Refining a nanobody against a Sphingobacteriaceae DUF3892 protein

This site on a DUF3892 domain-containing protein from Sphingobacteriaceae mixes aromatic rings with polar side chains and exposed strand backbone. A binder has to cover the greasy surfaces while replacing the hydrogen bonds that the polar groups would otherwise make with water. All structures and outcomes described here are computed, and none has been measured in an experiment.

Target sequence: MSNRITHIRMSAETGSAEHIVRVKGTNSNGNWENSVAEVITYLKAGYSFYVYAANRSINVTYQKSAAGNEYIKTEPDSTKKDNLLSLPRF

Starting nanobody: QVQLVESGGGLVQAGGSLRLSCGASGTFDSIDEMGWYRQASGKQRELVASITSGGSTNYADSVKGRFTISRDNAKNTVYLQMNSLKPEDTAVYYCKATGIINILNHYYWGQGTQVTVSS

Here is the predicted structure of the unmutated complex.
């Protein structure tokens, strides 16, 4: 079962994927909202998350920043920015 | 899936009272919070009152002392007692419920019930 991320909340008005702090999404049970820290915990436990962009599903992973903080991101593609950053804010 | 069914809206004169009810059907693993939001024509949806499964409440300043939220955990039902109603309370009132299904914190909205307070 895949969990789609549909909206992001940023800690700053502009920023990188490192500034995403909360997400909303959907799955077969309906709408959900969780913190990025919770999503990372679930990613580590083997749960799957994705975004839908450019007519395809793109997996969400996590990474550690240079400062050592964990954040979510999508797989790189040919675009200049992470696909998560194109999502609507809430 | 979860469905929220609201009732109790209607037309009432200023100074009057209404009691809203919202029952949750379907299955959460656990229901954390239930509450009421309202949206007046041309305005953003705003919190009116919420209540957790443990009984902790939160009220908008504009309704404190006039509105009381309560809940029946066994029936997964939330109530809003609205006293001393004012024309500015006129809005569509929406029920919201949140809780965990599997691992994620799901949320659901009702379709809304109209409350109209005439002067």
């Amino acid at each position: 079962m895949s969990n789609r991320i549909t909206h992001i909340r940023m800690s700053a008005e502009t920023g990188s994927a490192e500034h995403i702090v909360r997400v909303k999404g959907t799955n077969s049970n309906g709408n959900w909202e969780n913190s990025v820290a919770e999503v990372i915990t679930y990613l580590k436990a083997g749960y799957s998350f994705y975004v839908y962009a450019a007519n395809r599903s793109i997996n969400v992973t996590y990474q550690k920043s240079a400062a050592g903080n964990e954040y979510i991101k999508t797989e790189p593609d040919s675009t200049k920015k992470d696909n998560l950053l194109s999502l609507p804010r809430f | 899936q979860v469905q929220l069914v609201e009732s109790g809206g209607g037309l009432v004169q200023a100074g009057g009272s209404l009691r809203l009810s919202c029952g949750a059907s379907g299955t959460f693993d656990s229901i954390d919070e239930m509450g009421w939001y309202r949206q007046a024509s041309g305005k953003q949806r705003e919190l009116v009152a919420s209540i957790t499964s443990g009984g902790s409440t939160n009220y908008a300043d504009s309704v404190k002392g006039r509105f009381t939220i309560s809940r029946d955990n066994a029936k997964n039902t939330v109530y809003l007692q609205m006293n001393s109603l004012k024309p500015e309370d006129t809005a569509v009132y929406y029920c919201k419920a949140t809780g965990i299904i599997n691992i994620l914190n799901h949320y659901y909205w009702g379709q809304g019930t109209q409350v109209t307070v005439s002067s």

Numbering is sequential along each chain and follows no antibody scheme. The nanobody engages mainly through CDR3. Its I103 and L104 lie against an aromatic patch formed by the target's W32, Y42, Y47 and F49. Its N105 and Y107 pair backbone to backbone with the target's strand at E33 and N31, while H106 hydrogen-bonds to target N27. Every mutation is in the binder, and each trial is compared with the current lead, initially this starting design.

Trial 1, L104->V, underperforms in silico by a wide margin. The leucine reaches target N3, W32, Y42 and F49, whereas the valine variant cannot be placed with confidence. Valine is shorter and branches closer to the backbone, so it may fall short of the patch in this version of the loop.

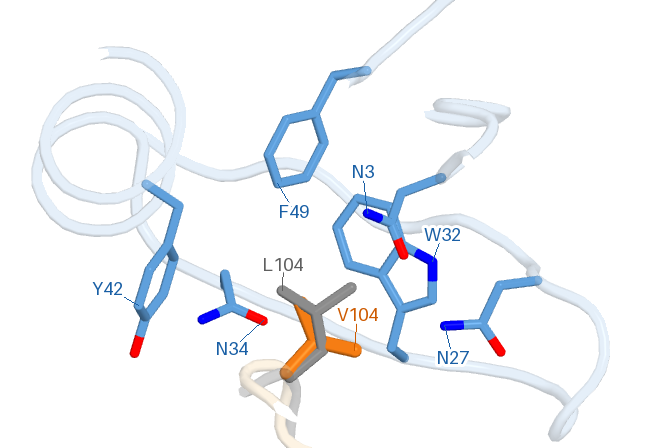
L104->V near target W32, Y42 and F49, with the old side chain gray, the new one orange and target residues blue. In every panel, a dashed line is a polar contact in that particular model; only those that persist from model to model count as bonds in the text.

In trial 2, I101->L + H106->N is predicted to weaken binding sharply. Binder I101 rests on target N29, and H106 lies along target residues N29 to W32. No reliable binding mode emerges for the variant. Asparagine can still hydrogen-bond but lacks a ring to cover that surface, a plausible cost that cannot be separated from the change at 101.

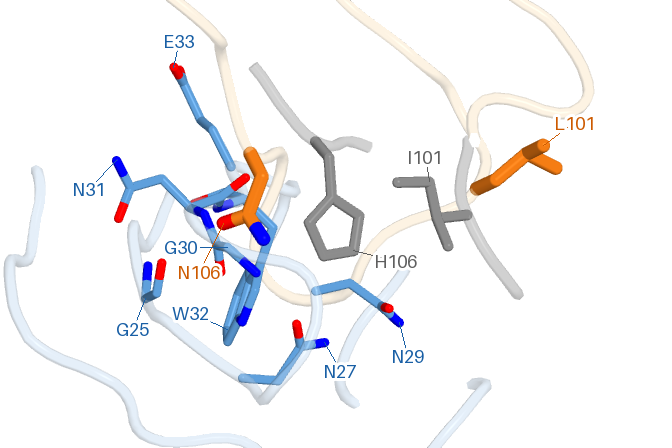
I101->L + H106->N overlaid on the earlier pose, near target N27, N29 and W32.

Trial 3 combines G99->P + I103->F + H106->F and underperforms in silico, with its placement uncertain. Phenylalanine at 106 cannot keep the side-chain hydrogen bond to target N27. At 103 it adds bulk where isoleucine meets target Y42 and Y47, while proline restricts position 99, which has no stable contact. Any of these could contribute.

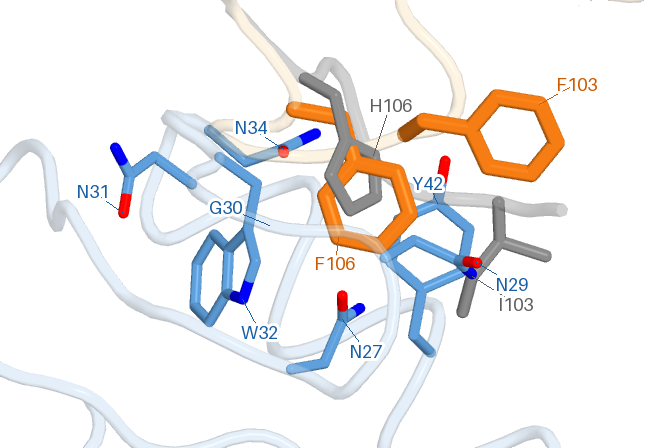
I103->F and H106->F overlaid on the earlier pose, near target N27, W32 and Y42.

H106->Y, in trial 4, is predicted to strengthen binding and becomes the current lead. Tyrosine keeps the hydrogen bond to target N27 and the contacts from N29 to W32, and now also packs against N27. Binder L104 loses touch with target N3. A larger ring that retains a polar group seems to suit this asparagine-rich surface.

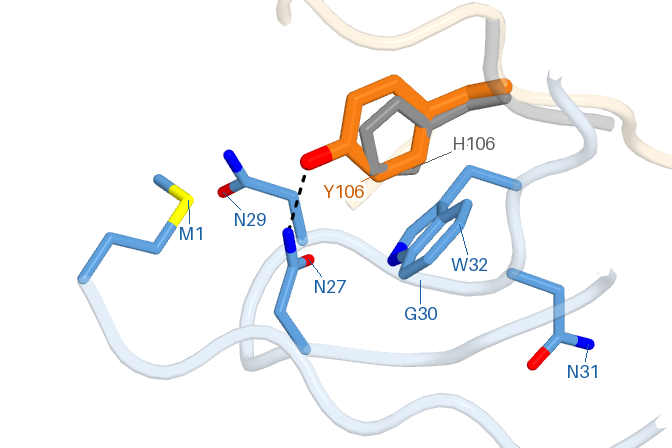
H106->Y beside target N27, N29, G30, N31 and W32.

With N102->E + L104->V, trial 5 falls far behind the current lead in silico. Binder N102 only grazes target N29, but L104 packs against target W32, Y42 and F49. The variant has no dependable pose, echoing trial 1, so glutamate at 102 is not enough to accommodate the valine.

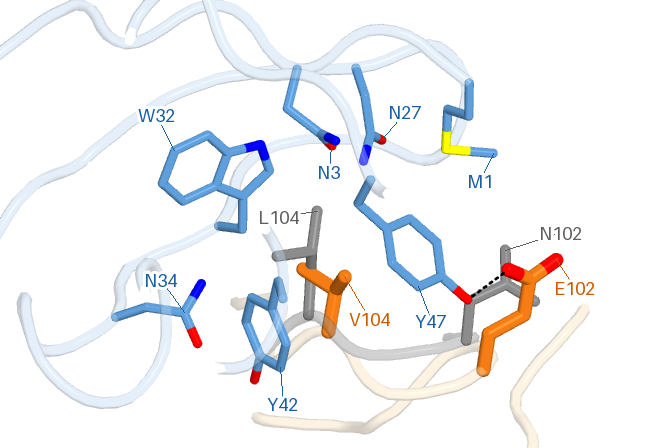
N102->E + L104->V near target W32, Y42 and Y47.

Trial 6, T52->N + N102->E + I103->P + L104->V, outperforms in silico, and all four mutations are carried forward. E102 now packs on target Y42 and hydrogen-bonds to Y47. P103 keeps the contacts with both tyrosines, adds F49, and moves its backbone hydrogen bond from Y42 to N34. V104 sits against target W32, N34 and F49. Binder N105 gains hydrogen bonds to target E33, N34 and E38, although Y106 leaves W32.

Only T52->N and I103->P distinguish this variant from trial 5. Position 52, in CDR2, makes no lasting contact, so the likelier explanation is that proline reshapes the loop and lets valine fit. The value of a side chain can depend on its neighbors.

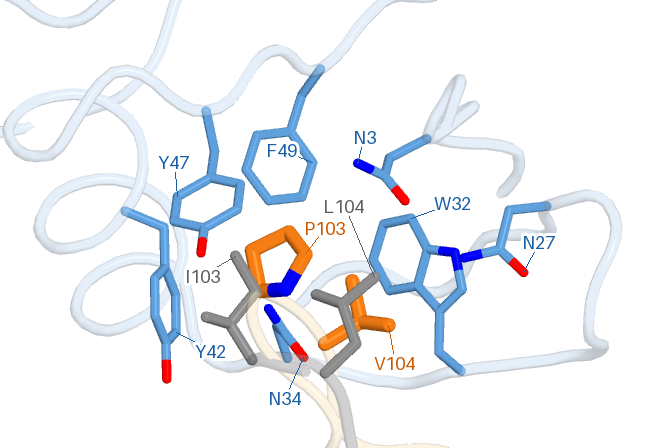
I103->P and L104->V among target W32, N34, Y42, Y47 and F49.

In trial 7, P103->A + Y107->K is predicted to weaken binding greatly and yields no credible pose. Alanine gives up the proline ring that lies against target Y42, Y47 and F49. Lysine replaces a flat ring over target N31, W32 and E33 with a flexible, charged chain. Either loss could matter.

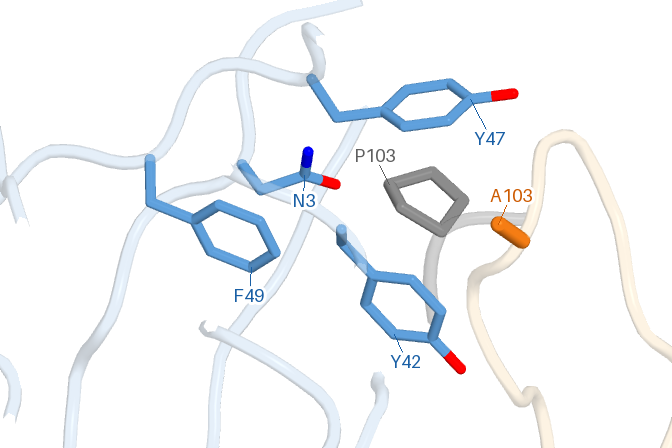
P103->A near target Y42, Y47 and F49.

Trial 8, N58->K + E102->G + V104->L + Y106->H, also underperforms heavily in silico. Glycine abandons target Y42 and Y47, while position 58 stays clear of the target. Leucine and histidine recover their starting contacts, but P103 loses target F49 and its backbone bond returns from N34 to Y42. The loop appears to slip back toward its earlier seating.

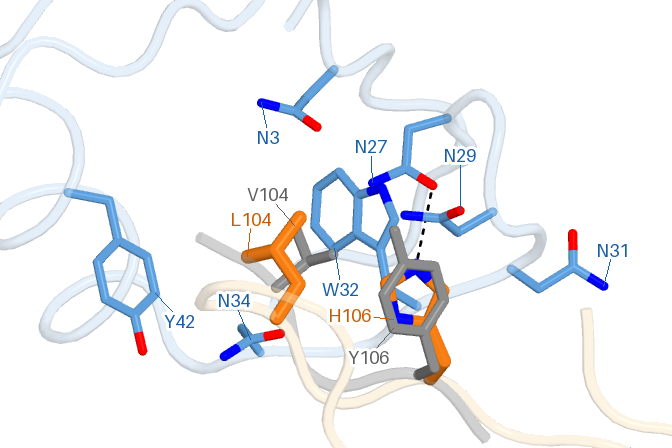
V104->L and Y106->H near target N27, W32, N34 and Y42.

For trial 9, S30->R + T57->P + N105->T, the prediction is much weaker binding, with no settled pose. Binder N105 hydrogen-bonds to target E33, N34 and E38, and the shorter threonine may not reach them all. Positions 30 and 57, in CDR1 and CDR2, have no persistent contacts but could influence loop shape, so the cause is unresolved.

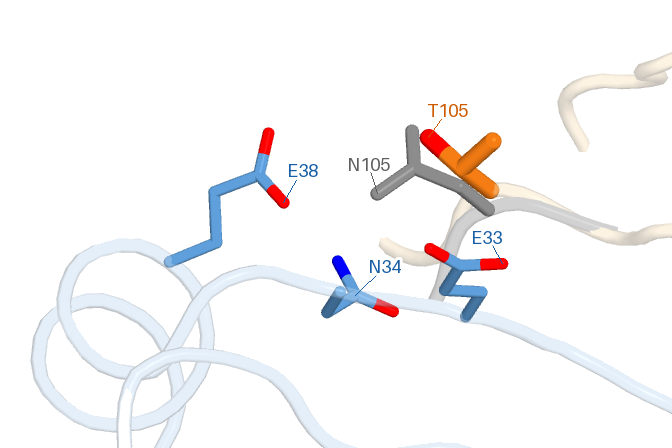
N105->T beside target E33, N34 and E38.

I100->T + E102->N + V104->L underperforms in silico in trial 10. Threonine loses a faint contact with target Y42, and asparagine loses glutamate's hold on Y42 and Y47. Leucine reaches Y42 in place of N34, and binder P103 again gives up target F49 and N34. As in trial 8, removing E102 and V104 together accompanies a less favorable seating.

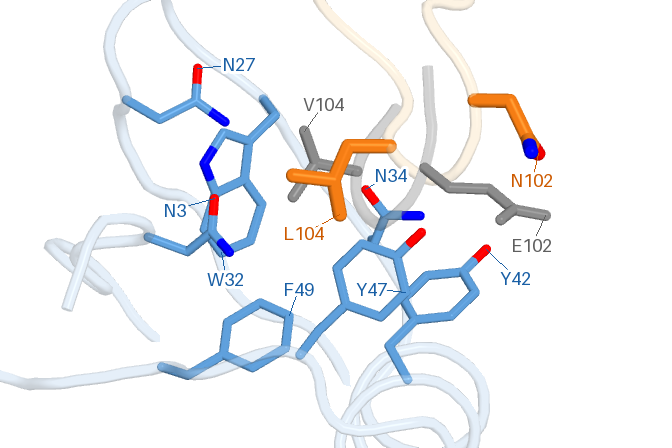
E102->N and V104->L near target W32, Y42, Y47 and F49.

Trial 11, I100->P + N105->T, is predicted to strengthen binding and becomes the current lead. T105 keeps its backbone hydrogen bonds to target E33 and N34 but drops asparagine's additional bonds, including the one to E38. P100 has no stable contact. The contacts therefore do not explain the gain, though proline may stiffen the loop and threonine favors strand geometry. The result also shows that threonine at 105, part of trial 9, is acceptable in this setting.

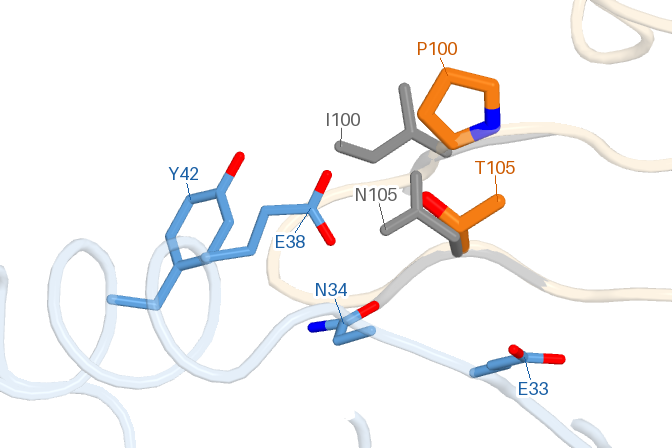
I100->P + N105->T near target E33, N34, E38 and Y42.

Trial 12 is the reversion Y106->H, which underperforms in silico. Histidine still hydrogen-bonds to target N27 and picks up N31 and W32, but no longer packs on N27. Elsewhere, binder E102 loses target Y42, and P103 loses F49 and N34. Together with trial 4, this favors tyrosine in two different backgrounds, perhaps here because it helps seat the whole loop.

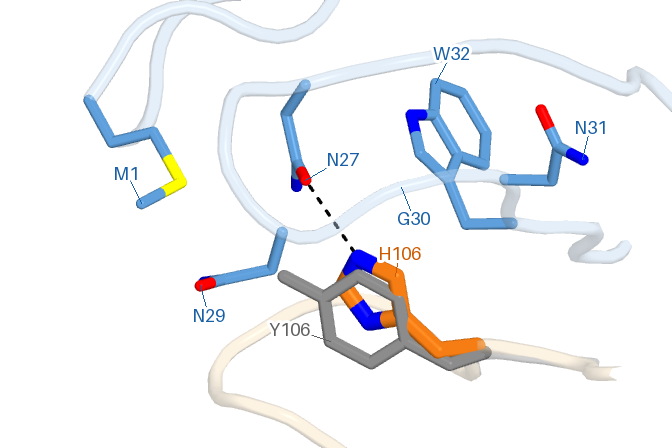
Y106->H beside target N27, N29, N31 and W32.

In trial 13, Y107->W is predicted to weaken binding severely. Tyrosine packs against target K24, N31, W32 and E33 while its backbone pairs with N31, and the tryptophan variant finds no convincing position. Aromatic character alone is insufficient: the wider ring may not fit without disturbing the strand pairing.

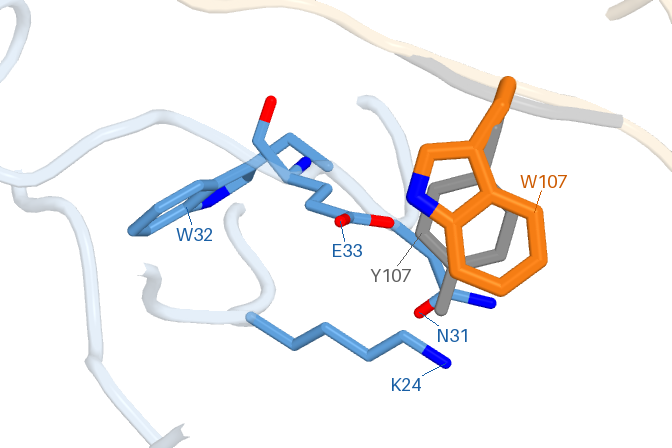
Y107->W overlaid on the earlier pose, near target K24, N31, W32 and E33.

Trial 14 makes E102->K + V104->D + Y106->G + Y107->S and underperforms drastically in silico, leaving the pose undefined. It reverses the charge beside target Y42, puts a carboxylate against W32 and F49, and removes both tyrosine rings. Burying a charge and losing packing are both likely to be costly, but their shares are unknown.

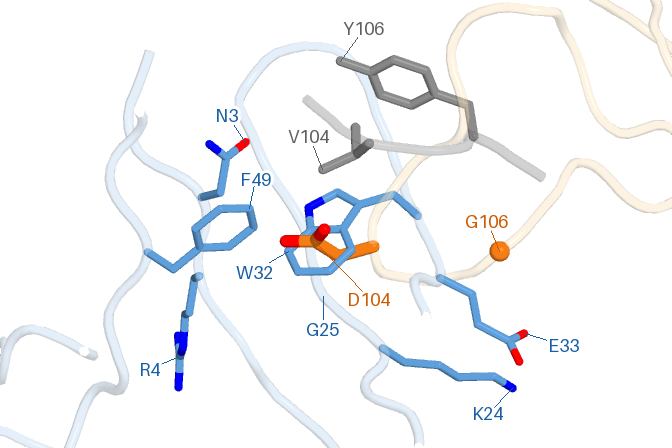
V104->D and Y106->G overlaid on the earlier pose, near target W32, E33 and F49.

F28->I + T57->P + G99->E, in trial 15, outperforms in silico and is carried forward. These positions lie in CDR1, CDR2 and CDR3, respectively, and none contacts the target consistently before or after. An effect on loop conformation is possible, but the contacts offer no explanation.

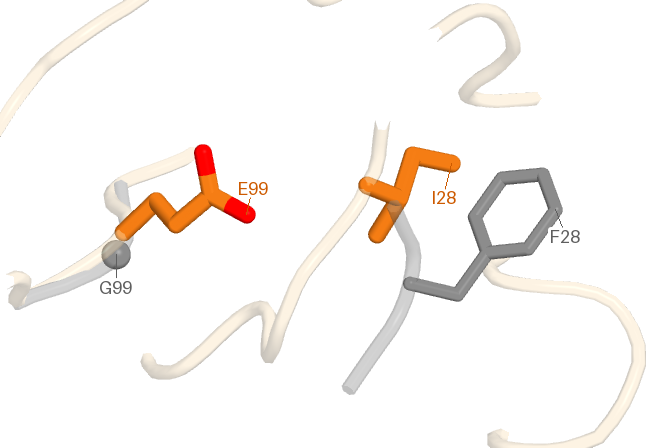
F28->I and G99->E, with no target residue close enough to be drawn.

Trial 16, V104->Y, is predicted to weaken binding substantially. Valine nestles against target W32, N34 and F49, while the tyrosine variant has no trustworthy placement. The space left beside binder P103 is probably too small for a ring.

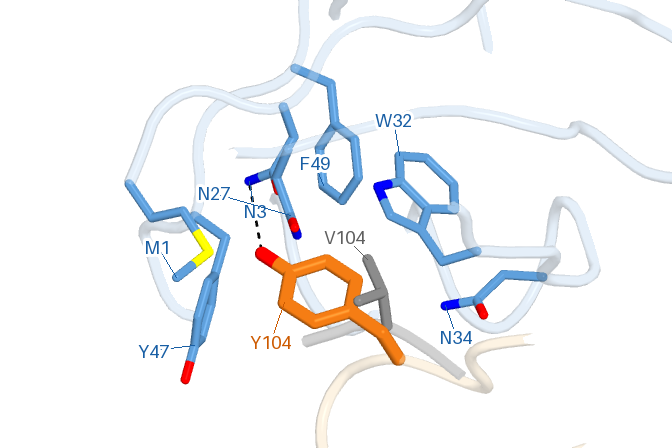
V104->Y near target W32, N34 and F49.

The best design overall comes from trial 15. It far outperforms the starting nanobody in silico and has a confidently predicted interface. It carries F28->I + T52->N + T57->P + G99->E + I100->P + N102->E + I103->P + L104->V + N105->T + H106->Y.

Final nanobody: QVQLVESGGGLVQAGGSLRLSCGASGTIDSIDEMGWYRQASGKQRELVASINSGGSPNYADSVKGRFTISRDNAKNTVYLQMNSLKPEDTAVYYCKATEPIEPVTYYYWGQGTQVTVSS

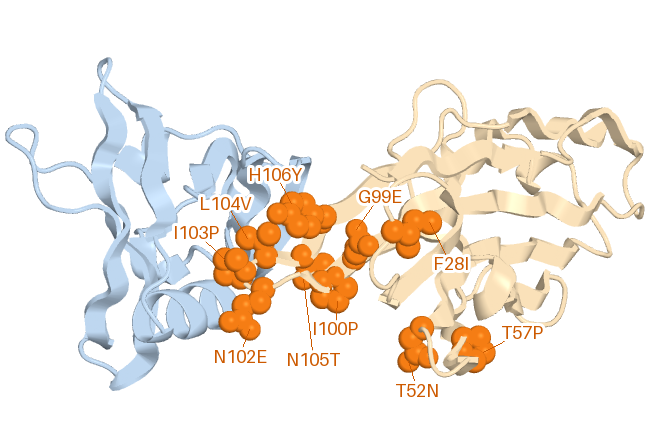
The final complex, with the target pale blue, the binder pale orange and side chains that differ from the start shown as orange spheres.

For this target, the predictions favor an interface carried by binder positions 102 to 107. Glutamate, proline and valine at 102 to 104 work as a unit: glutamate meets target Y42 and Y47, proline lies against those rings and F49, and valine fits beside W32, N34 and F49. Position 105 needs to keep its backbone bonds to target E33 and N34, which either asparagine or threonine allows. Position 106 favors tyrosine, which both packs on and hydrogen-bonds to target N27. Position 107 favors tyrosine too, covering target K24 and W32 while pairing with N31.

The predictions argue against tyrosine at 104, tryptophan at 107, and valine at 104 without its accompanying loop changes. Less directly, they discourage a charge at 104 and the loss of either tyrosine ring. They reward a loop whose residues fit together, even when it makes fewer hydrogen bonds.